# Tuning an Antibody Fv Against an Autophagy-Related Protein from *Paramecium*

## The target and its site

The target is an autophagy-related protein from *Paramecium*; the sequence may be one domain of it. Autophagy is the process by which cells enclose and recycle their own contents.

Target sequence: MFQTKTKQKSFRELHTVQERQAIFKDKISHYPDMIPVILEKHPKSKIQHLNKQLYFLPQNIDIYFRMIQFRDTIKSTLQISSKQSLYFHIGNQVLPEDIKLADIYEKKKDSEDGFLYITFSDLEVFGFNSN

The binder is an antibody Fv, a heavy and a light variable domain.

Starting design: VH: QVQLQQSGAELARPGASVKLSCKASGYDFEFFFMQWLKQRPGQGLEWIGAIFAYFDFTKFTQKFKDKATLTADKSSTTAYMQLSSLASEDSAVYYCARPHRKNPAFAYWGQGTTLTVSS VL: QAVVTQESALTTSPGETVTLTCRSSTGAVTTSNYANWVQEKPDHLFTGLIGGTSNRVPGVPARFSGSLIGDKAALIITGAQTEDEAIYFCALLYNNILVFGGGTKLTVL

Computed backbone of the complex, before any changes:
Amino acid sequence: MFQTKTKQKSFRELHTVQERQAIFKDKISHYPDMIPVILEKHPKSKIQHLNKQLYFLPQNIDIYFRMIQFRDTIKSTLQISSKQSLYFHIGNQVLPEDIKLADIYEKKKDSEDGFLYITFSDLEVFGFNSN
Amino acid sequence: QVQLQQSGAELARPGASVKLSCKASGYDFEFFFMQWLKQRPGQGLEWIGAIFAYFDFTKFTQKFKDKATLTADKSSTTAYMQLSSLASEDSAVYYCARPHRKNPAFAYWGQGTTLTVSS
Amino acid sequence: QAVVTQESALTTSPGETVTLTCRSSTGAVTTSNYANWVQEKPDHLFTGLIGGTSNRVPGVPARFSGSLIGDKAALIITGAQTEDEAIYFCALLYNNILVFGGGTKLTVL
Repeated sequence: MFQTKTKQKSFRELHTVQERQAIFKDKISHYPDMIPVILEKHPKSKIQHLNKQLYFLPQNIDIYFRMIQFRDTIKSTLQISSKQSLYFHIGNQVLPEDIKLADIYEKKKDSEDGFLYITFSDLEVFGFNSN
Repeated sequence: QVQLQQSGAELARPGASVKLSCKASGYDFEFFFMQWLKQRPGQGLEWIGAIFAYFDFTKFTQKFKDKATLTADKSSTTAYMQLSSLASEDSAVYYCARPHRKNPAFAYWGQGTTLTVSS
Repeated sequence: QAVVTQESALTTSPGETVTLTCRSSTGAVTTSNYANWVQEKPDHLFTGLIGGTSNRVPGVPARFSGSLIGDKAALIITGAQTEDEAIYFCALLYNNILVFGGGTKLTVL
């Protein structure tokens, strides 16, 4: 039996490339300095989904907000215990907690639609630590 | 035009709570941090904290963590700061301020709200 | 908590260049401290001048500039004017918390 049951569809599953490009263009036209983030649960993670996938952040957010604070905000939104581990990934790579979001965006934004795709999980590395 | 309009002066007793407001207009409220600052007479500025309404994310200087609560109402584009367990040292002028769109500076300021705590 | 230190008072003359400094108790100030400069004039009139070390707020006169000089953040007023008489605060970012200095009273005579 697959671990991933019928879950909320990913942003890429909900939208064609053309639709994602249109969403990006529309949202960025008002705030060209925004960092557009798609935040989704990793399919293999057992934690709950967020109700909202699309987040727009001003580039100056790094002044008050690093990946560690972003993690803590997501934990609070999901009502997860402060003792529960939560990790962020781009593809298979875990993101350091102290890295600046604006720096990640320039290096890792999707070349087709411009969004930064981040997944969250209760596991740091899938397949590395057998359950 | 970006404007920050703060609520009027407050008079409170020791031990009470007060809720100060900062009404924002002229921009997309939820996409900018709203910052709060304190200035006591004859003293400099203290940064209390900030709220980012899009995430409902808050950050506080440690001194204010148990003193201040920041909230925001996206529908009315209003940020709030509640101060609890008021004491004489809470008497001050309180400011809200917003960064510039491209620059982290304190570009836009409210006019300030004077809080007086007296018995 | 980190302590941010500024000159308590400075005196200059119209047309002179004056430099205000902002020192961190934790070491050299870097761009990661996102130095901010704020002007306070009488009746609690606050104006943001500089953010992120050197970025001038639009509408702020070009005579105001910010930089790092040695171990400190600096606000430079090139060709000071009599209306520049004010208190100038710097703020430095530490672990996502802003810490203000005590302010520098600038007198222009």

Binder residues carry the prefix H: or L:, target residues carry none, and numbering runs sequentially along each chain. Every structure and every binding outcome here is computed; nothing has been measured.

The site is largely greasy and aromatic. A strand supplies L54, Y55, F56 and L57, helices supply I61, I63, Y64, F70 and T73, and loops add Y31, M34, P58 and F65. Charge sits at its margins, on K52 and D33. In the starting model, H:F33 packs against I61 and Y64, H:F55 covers Y55, L57, F65, F70 and T73, and H:R101 forms a salt bridge with D33. From the light chain, L:Y34 and L:L93 rest on I63. This design is the first incumbent.

## H:F31L

For the H:F31L variant, predicted affinity for the target rises relative to the incumbent, and the mutation is carried forward. H:F31, in CDR-H1, packs on Y31, M34 and F56; H:L31 keeps only M34. Contact at the position shrinks, so it does not explain the gain. Small shifts elsewhere, such as H:A50 now meeting Y64, may contribute.

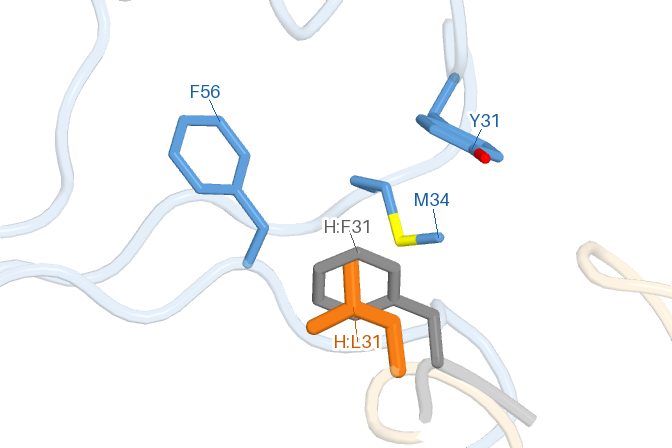
H:F31L near target residues Y31, M34 and F56, with the old side chain gray, the new one orange and the target's residues blue. In every panel, a dashed line is a polar contact in that particular model; the text goes by what most predictions agree on, which may be fewer bonds.

## H:Y54K with H:F55L

The H:Y54K, H:F55L variant is predicted to bind more strongly, and both CDR-H2 mutations are kept. H:Y54 had hydrogen-bonded to K52 and to the backbone of L54 and F56, whereas H:K54 places a positive charge near the positive K52. H:L55 still packs on Y55 and F70 but gives up L57 and T73. These contacts do not explain the improvement, and the pair cannot be separated here.

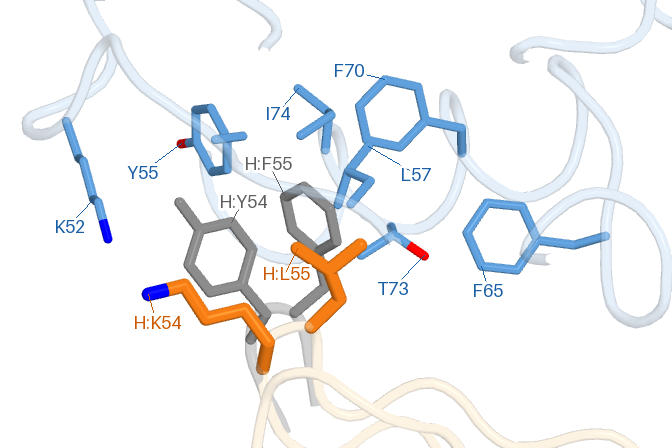
H:Y54K and H:F55L beside target residues K52, Y55, L57, F65, F70, T73 and I74.

## H:F33R with L:L93I

The complex between the target and the H:F33R, L:L93I variant is predicted to bind far less tightly than the incumbent, which stays as it was. H:F33, in CDR-H1, packs among P58, I61, Y64 and F65, while L:L93, in CDR-L3, packs on I63. The variant has no reliable modelled pose, so its new contacts cannot be read. A likely reason is that arginine's charge suits this greasy pocket poorly, though the light-chain change may also matter.

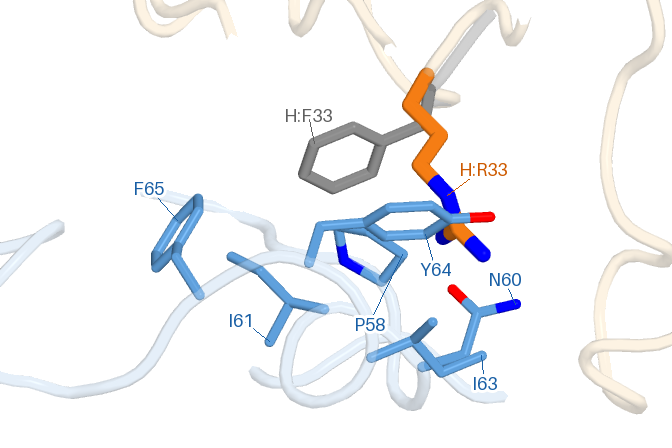
H:F33R laid onto the earlier design's pose, with target residues P58, N60, I61, I63, Y64 and F65.

## H:F33H with L:L93R and L:N96K

Swapping in H:F33H, L:L93R and L:N96K is predicted to leave the binder a far weaker one, and none of the three is kept. The incumbent's L:N96 side chain hydrogen-bonds to the backbone of D62 and I63 and packs on I63, Y64 and F65. Again the model settles on no trustworthy arrangement. The mutations bring polar or charged groups to a mostly nonpolar surface, which may be the trouble, but the three cannot be told apart.

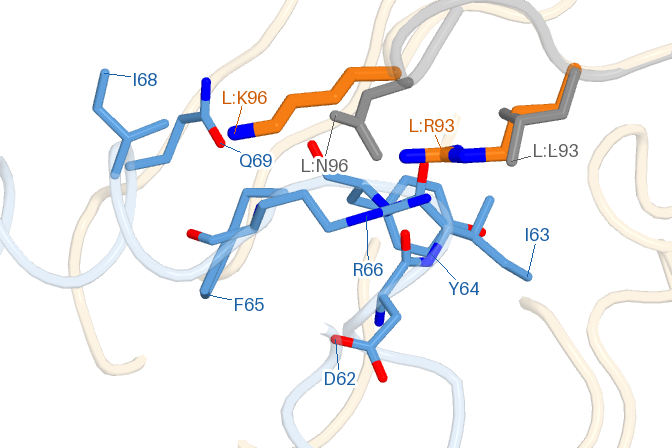
L:L93R and L:N96K laid onto the earlier design's pose, with target residues D62, I63, Y64, F65, R66, I68 and Q69.

## H:F57Y

For the H:F57Y variant, predicted affinity relative to the incumbent falls sharply, and phenylalanine stays. H:F57, in CDR-H2, packs on F65 and Q69. Tyrosine keeps the ring and adds only a hydroxyl, yet the modelled pose is no longer dependable. As the sole change, it carries the whole predicted loss; perhaps the added polar group fits badly against F65.

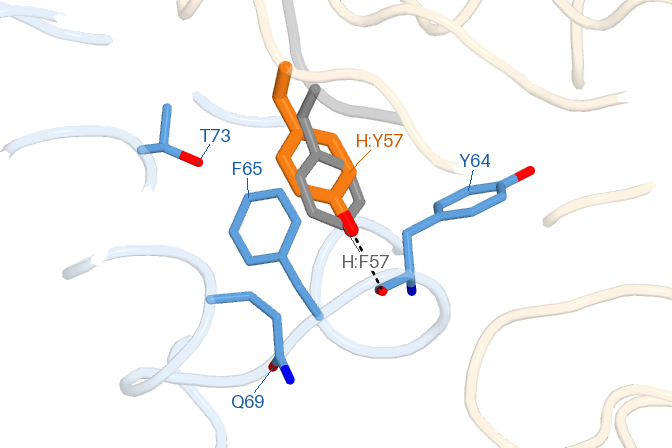
H:F57Y near target residues Y64, F65, Q69 and T73.

## H:F33Y with H:P104K

The H:F33Y, H:P104K variant is predicted to bind much less strongly, so the incumbent remains. H:F33 is in the pocket formed by P58, I61, Y64 and F65, while H:P104, in CDR-H3, only grazes N60. Neither new side chain can be placed with confidence. A hydroxyl in the pocket may be unwelcome, but the lysine could share the blame.

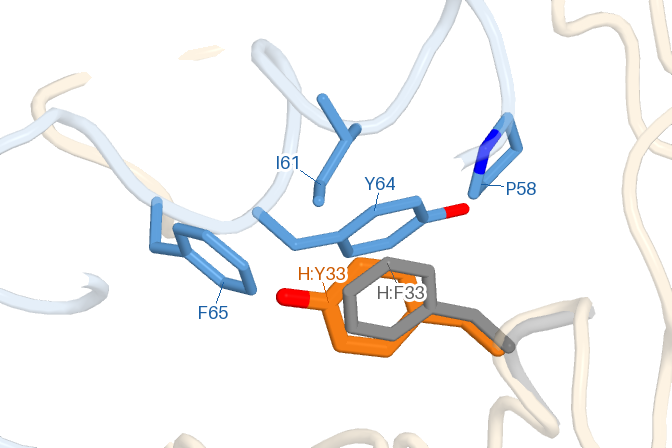
H:F33Y laid onto the earlier design's pose, with target residues P58, I61, Y64 and F65.

## H:Q35E

The complex between the target and the H:Q35E variant is modelled as binding far less tightly than the incumbent, and glutamine is retained. Both H:Q35 and H:E35, in CDR-H1, hydrogen-bond to Y64 and pack on it, so the local contacts look unchanged. Elsewhere, the backbone hydrogen bond from H:K102 to N60 and the packing of L:N96 on F65 disappear. Glutamate is about the same size as glutamine but negatively charged, and that charge beside an aromatic residue is a plausible cost.

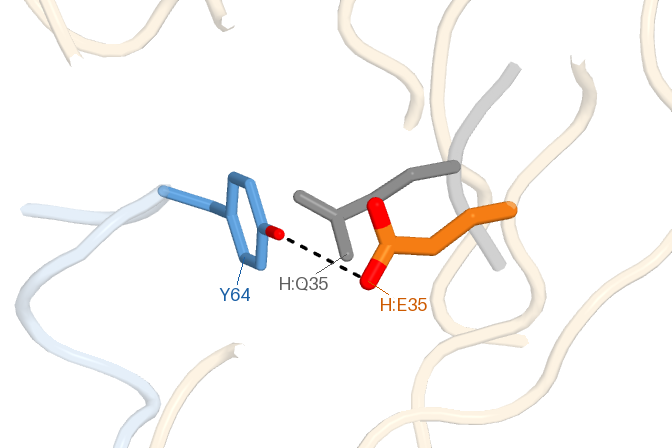
H:Q35E beside target residue Y64.

## L:Y34R

Swapping in L:Y34R is predicted to leave a much weaker binder of the target, and the mutation is dropped. L:Y34, in CDR-L1, packs on I63. With arginine, no convincing pose emerges. Replacing an aromatic ring with a charged chain probably wastes the greasy surface that I63 offers.

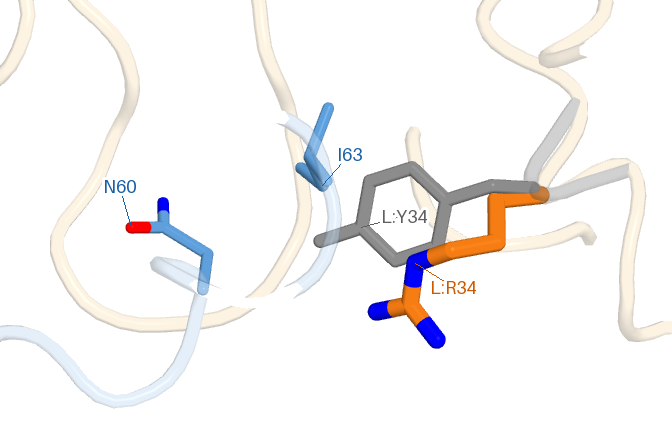
L:Y34R laid onto the earlier design's pose, with target residues N60 and I63.

## H:N103H

For the H:N103H variant, predicted affinity stays about level with the incumbent, and asparagine is kept. Both H:N103 and H:H103, in CDR-H3, lie at the fringe of the contact and only just reach I63. With so little touching the target, the side chain's identity probably matters little.

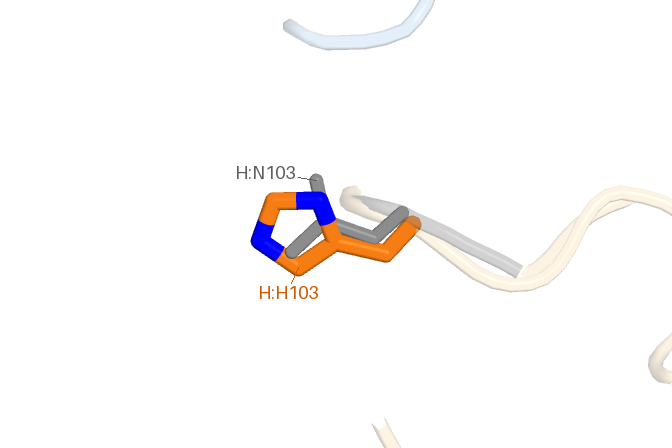
H:N103H, with no target residue close enough to be drawn.

## H:K54E

The H:K54E variant is predicted to bind more strongly, and it becomes the incumbent. In CDR-H2, H:K54 faces the like charge of K52; H:E54 forms a salt bridge with it instead. H:L55 also gains packing on F65. Exchanging repulsion for attraction is the likely reason, and this mutation is tested alone.

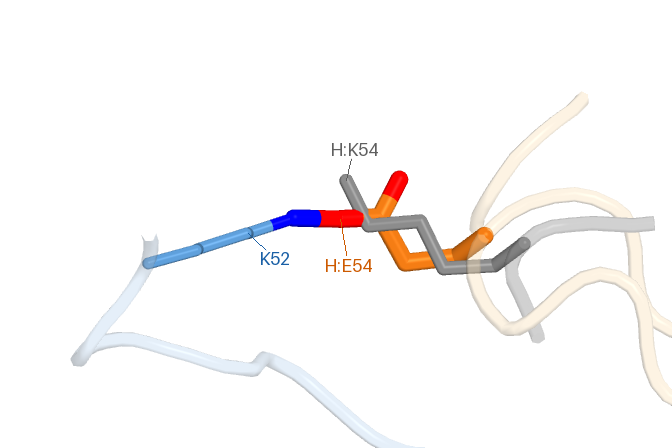
H:K54E beside target residue K52.

## H:F52L with H:P99E and H:R101H

The complex between the target and the H:F52L, H:P99E, H:R101H variant is predicted to bind more tightly than the incumbent, and all three mutations are carried forward. H:F52 packs on L57 and P58; H:L52 packs on P58 and I61. In CDR-H3, H:P99 merely approaches N60 and Y64, whereas H:E99 hydrogen-bonds to both and packs on Y64. H:R101 gives up its salt bridge with D33, while H:H101 packs on D33 and M34 and joins Q59 backbone to backbone. The new polar contacts may outweigh the lost salt bridge, but no single mutation can claim the gain.

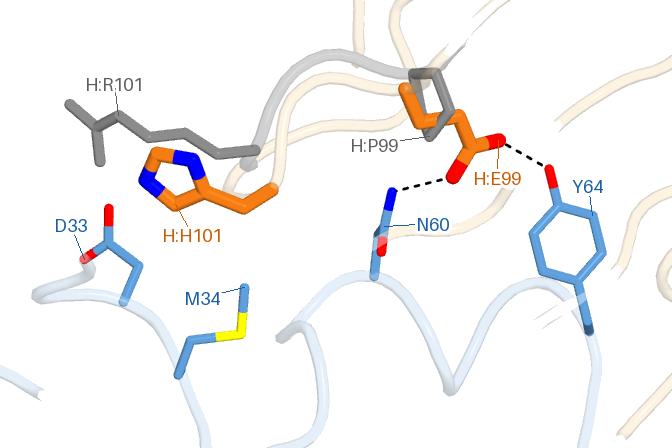
H:P99E and H:R101H near target residues D33, M34, N60 and Y64.

## H:D28S with L:L93V

Swapping in H:D28S and L:L93V is predicted to leave the binder a stronger one, and both are kept. In CDR-H1, H:D28 has a salt bridge with K27 and a side-chain hydrogen bond to Y31. H:S28 loses these but keeps its backbone hydrogen bond to Y31 and its packing there. L:V93 still packs on I63, with a smaller side chain. Elsewhere, L:N96 gains a hydrogen bond to the backbone of D62, while H:L52 loses I61. The balance of contacts does not clearly explain the improvement.

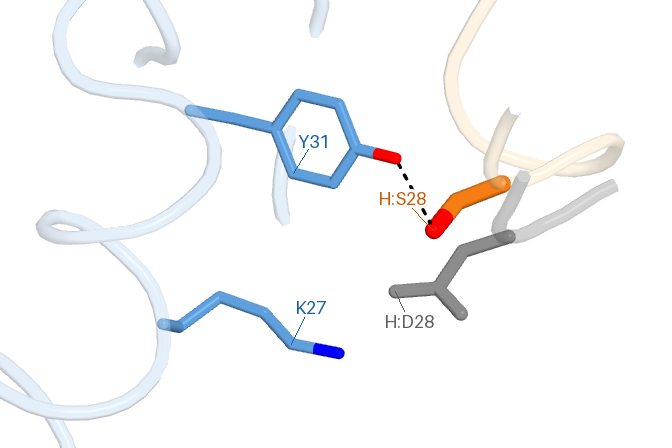
H:D28S near target residues K27 and Y31.

## H:Y27M with H:F32M and H:K59Q

For the H:Y27M, H:F32M, H:K59Q variant, predicted affinity relative to the incumbent falls, and none of the three is adopted. H:F32 packs on Y31 and M34, but H:M32 scarcely reaches M34, and H:M27 loses the slight contact H:Y27 had with Y31. H:Q59 does gain a hydrogen bond to the backbone of Y64, yet H:E99 loses its contacts with that residue. Losing aromatic side chains near Y31 may contribute, though the mutations are not separated.

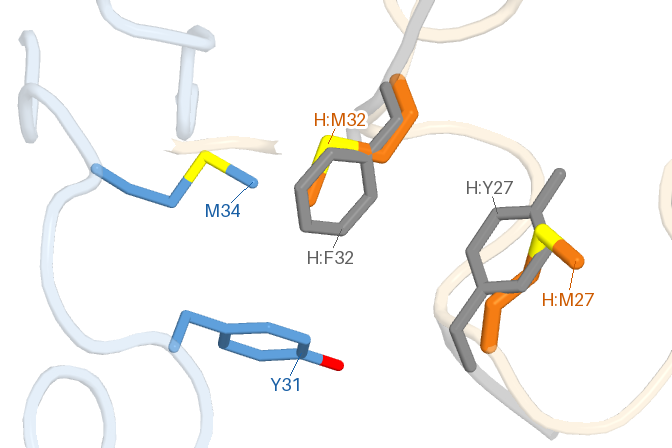
H:Y27M and H:F32M near target residues Y31 and M34.

## H:Y27W with H:S28I and H:L52W

The H:Y27W, H:S28I, H:L52W variant is predicted to bind much less strongly, and the incumbent stands. This happens despite added packing: H:W52 touches L57, P58, I61 and F65, where H:L52 meets only P58, and H:W27 reaches P32. Against that, H:I28 loses the backbone hydrogen bond to Y31, and H:E54 loses its bond to the backbone of F56. The bulk of the new side chains may disturb neighbors, but the contacts do not settle the matter.

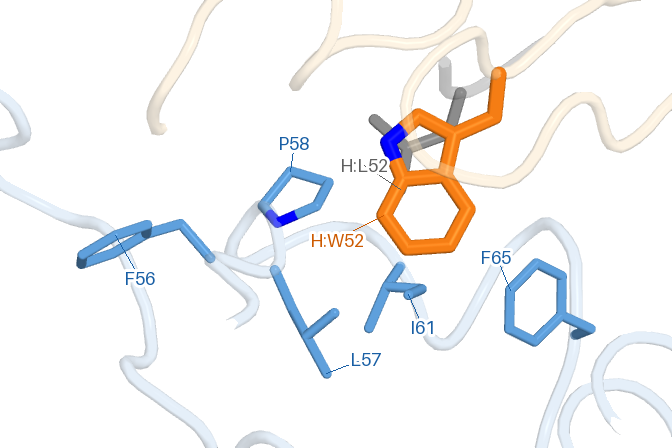
H:L52W near target residues F56, L57, P58, I61 and F65.

## H:F33S

The complex between the target and the H:F33S variant is predicted to bind far less tightly than the incumbent, so phenylalanine remains. H:F33 packs on P58, I61 and Y64. Serine is small and polar, probably leaving that pocket unfilled, and the model offers no reliable pose. Here the position is tested alone.

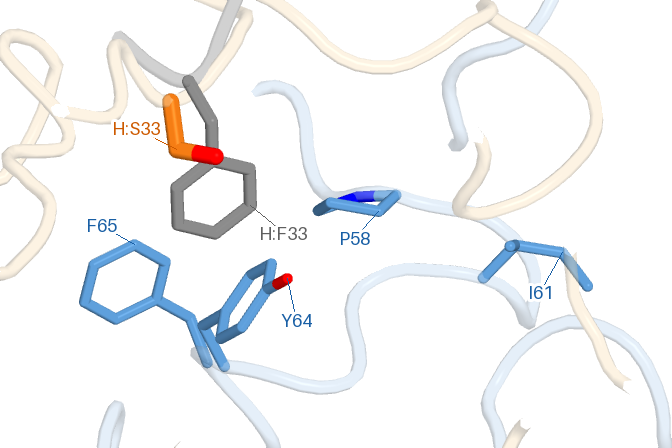
H:F33S near target residues P58, I61, Y64 and F65.

## The best design

The best design is the one that took in H:D28S and L:L93V. It also carries H:F31L, H:F52L, H:Y54E, H:F55L, H:P99E and H:R101H, and its predicted binding is far better than the starting design's.

Best design: VH: QVQLQQSGAELARPGASVKLSCKASGYSFELFFMQWLKQRPGQGLEWIGAILAELDFTKFTQKFKDKATLTADKSSTTAYMQLSSLASEDSAVYYCAREHHKNPAFAYWGQGTTLTVSS VL: QAVVTQESALTTSPGETVTLTCRSSTGAVTTSNYANWVQEKPDHLFTGLIGGTSNRVPGVPARFSGSLIGDKAALIITGAQTEDEAIYFCALVYNNILVFGGGTKLTVL

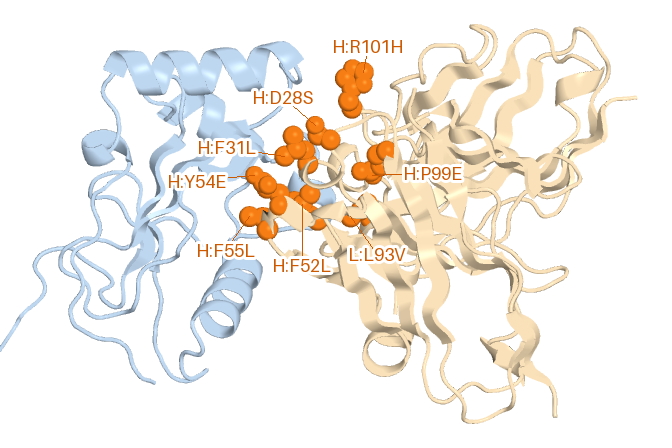
The whole complex, target pale blue and binder pale orange, with the side chains that differ from the start as orange spheres.

## What this target wants from a binder

The predictions favor an aromatic, uncharged core. H:33 should stay phenylalanine: serine alone is predicted to be far worse, and arginine, histidine and tyrosine all appear in losing combinations. H:57 also favors phenylalanine, even over tyrosine. L:34 favors tyrosine over arginine against I63, and H:35 favors neutral glutamine over glutamate beside Y64.

Around that core, leucine serves well at H:31. It also appears in improved combinations at H:52 and H:55, while tryptophan at H:52 belongs to a losing one. Valine at L:93 is compatible with a gain, though its own share is unknown.

Charge is best matched to the margins. Glutamate at H:54 is favored over lysine, most likely because it pairs with K52, although lysine there did arrive in an improved pair. Glutamate at H:99 looks useful near N60 and Y64, but it came with other mutations. H:103 appears tolerant. What to avoid, on these predictions, is charge in the greasy pocket, a like charge facing K52 when an opposite one is available, and the assumption that more packing always means tighter binding.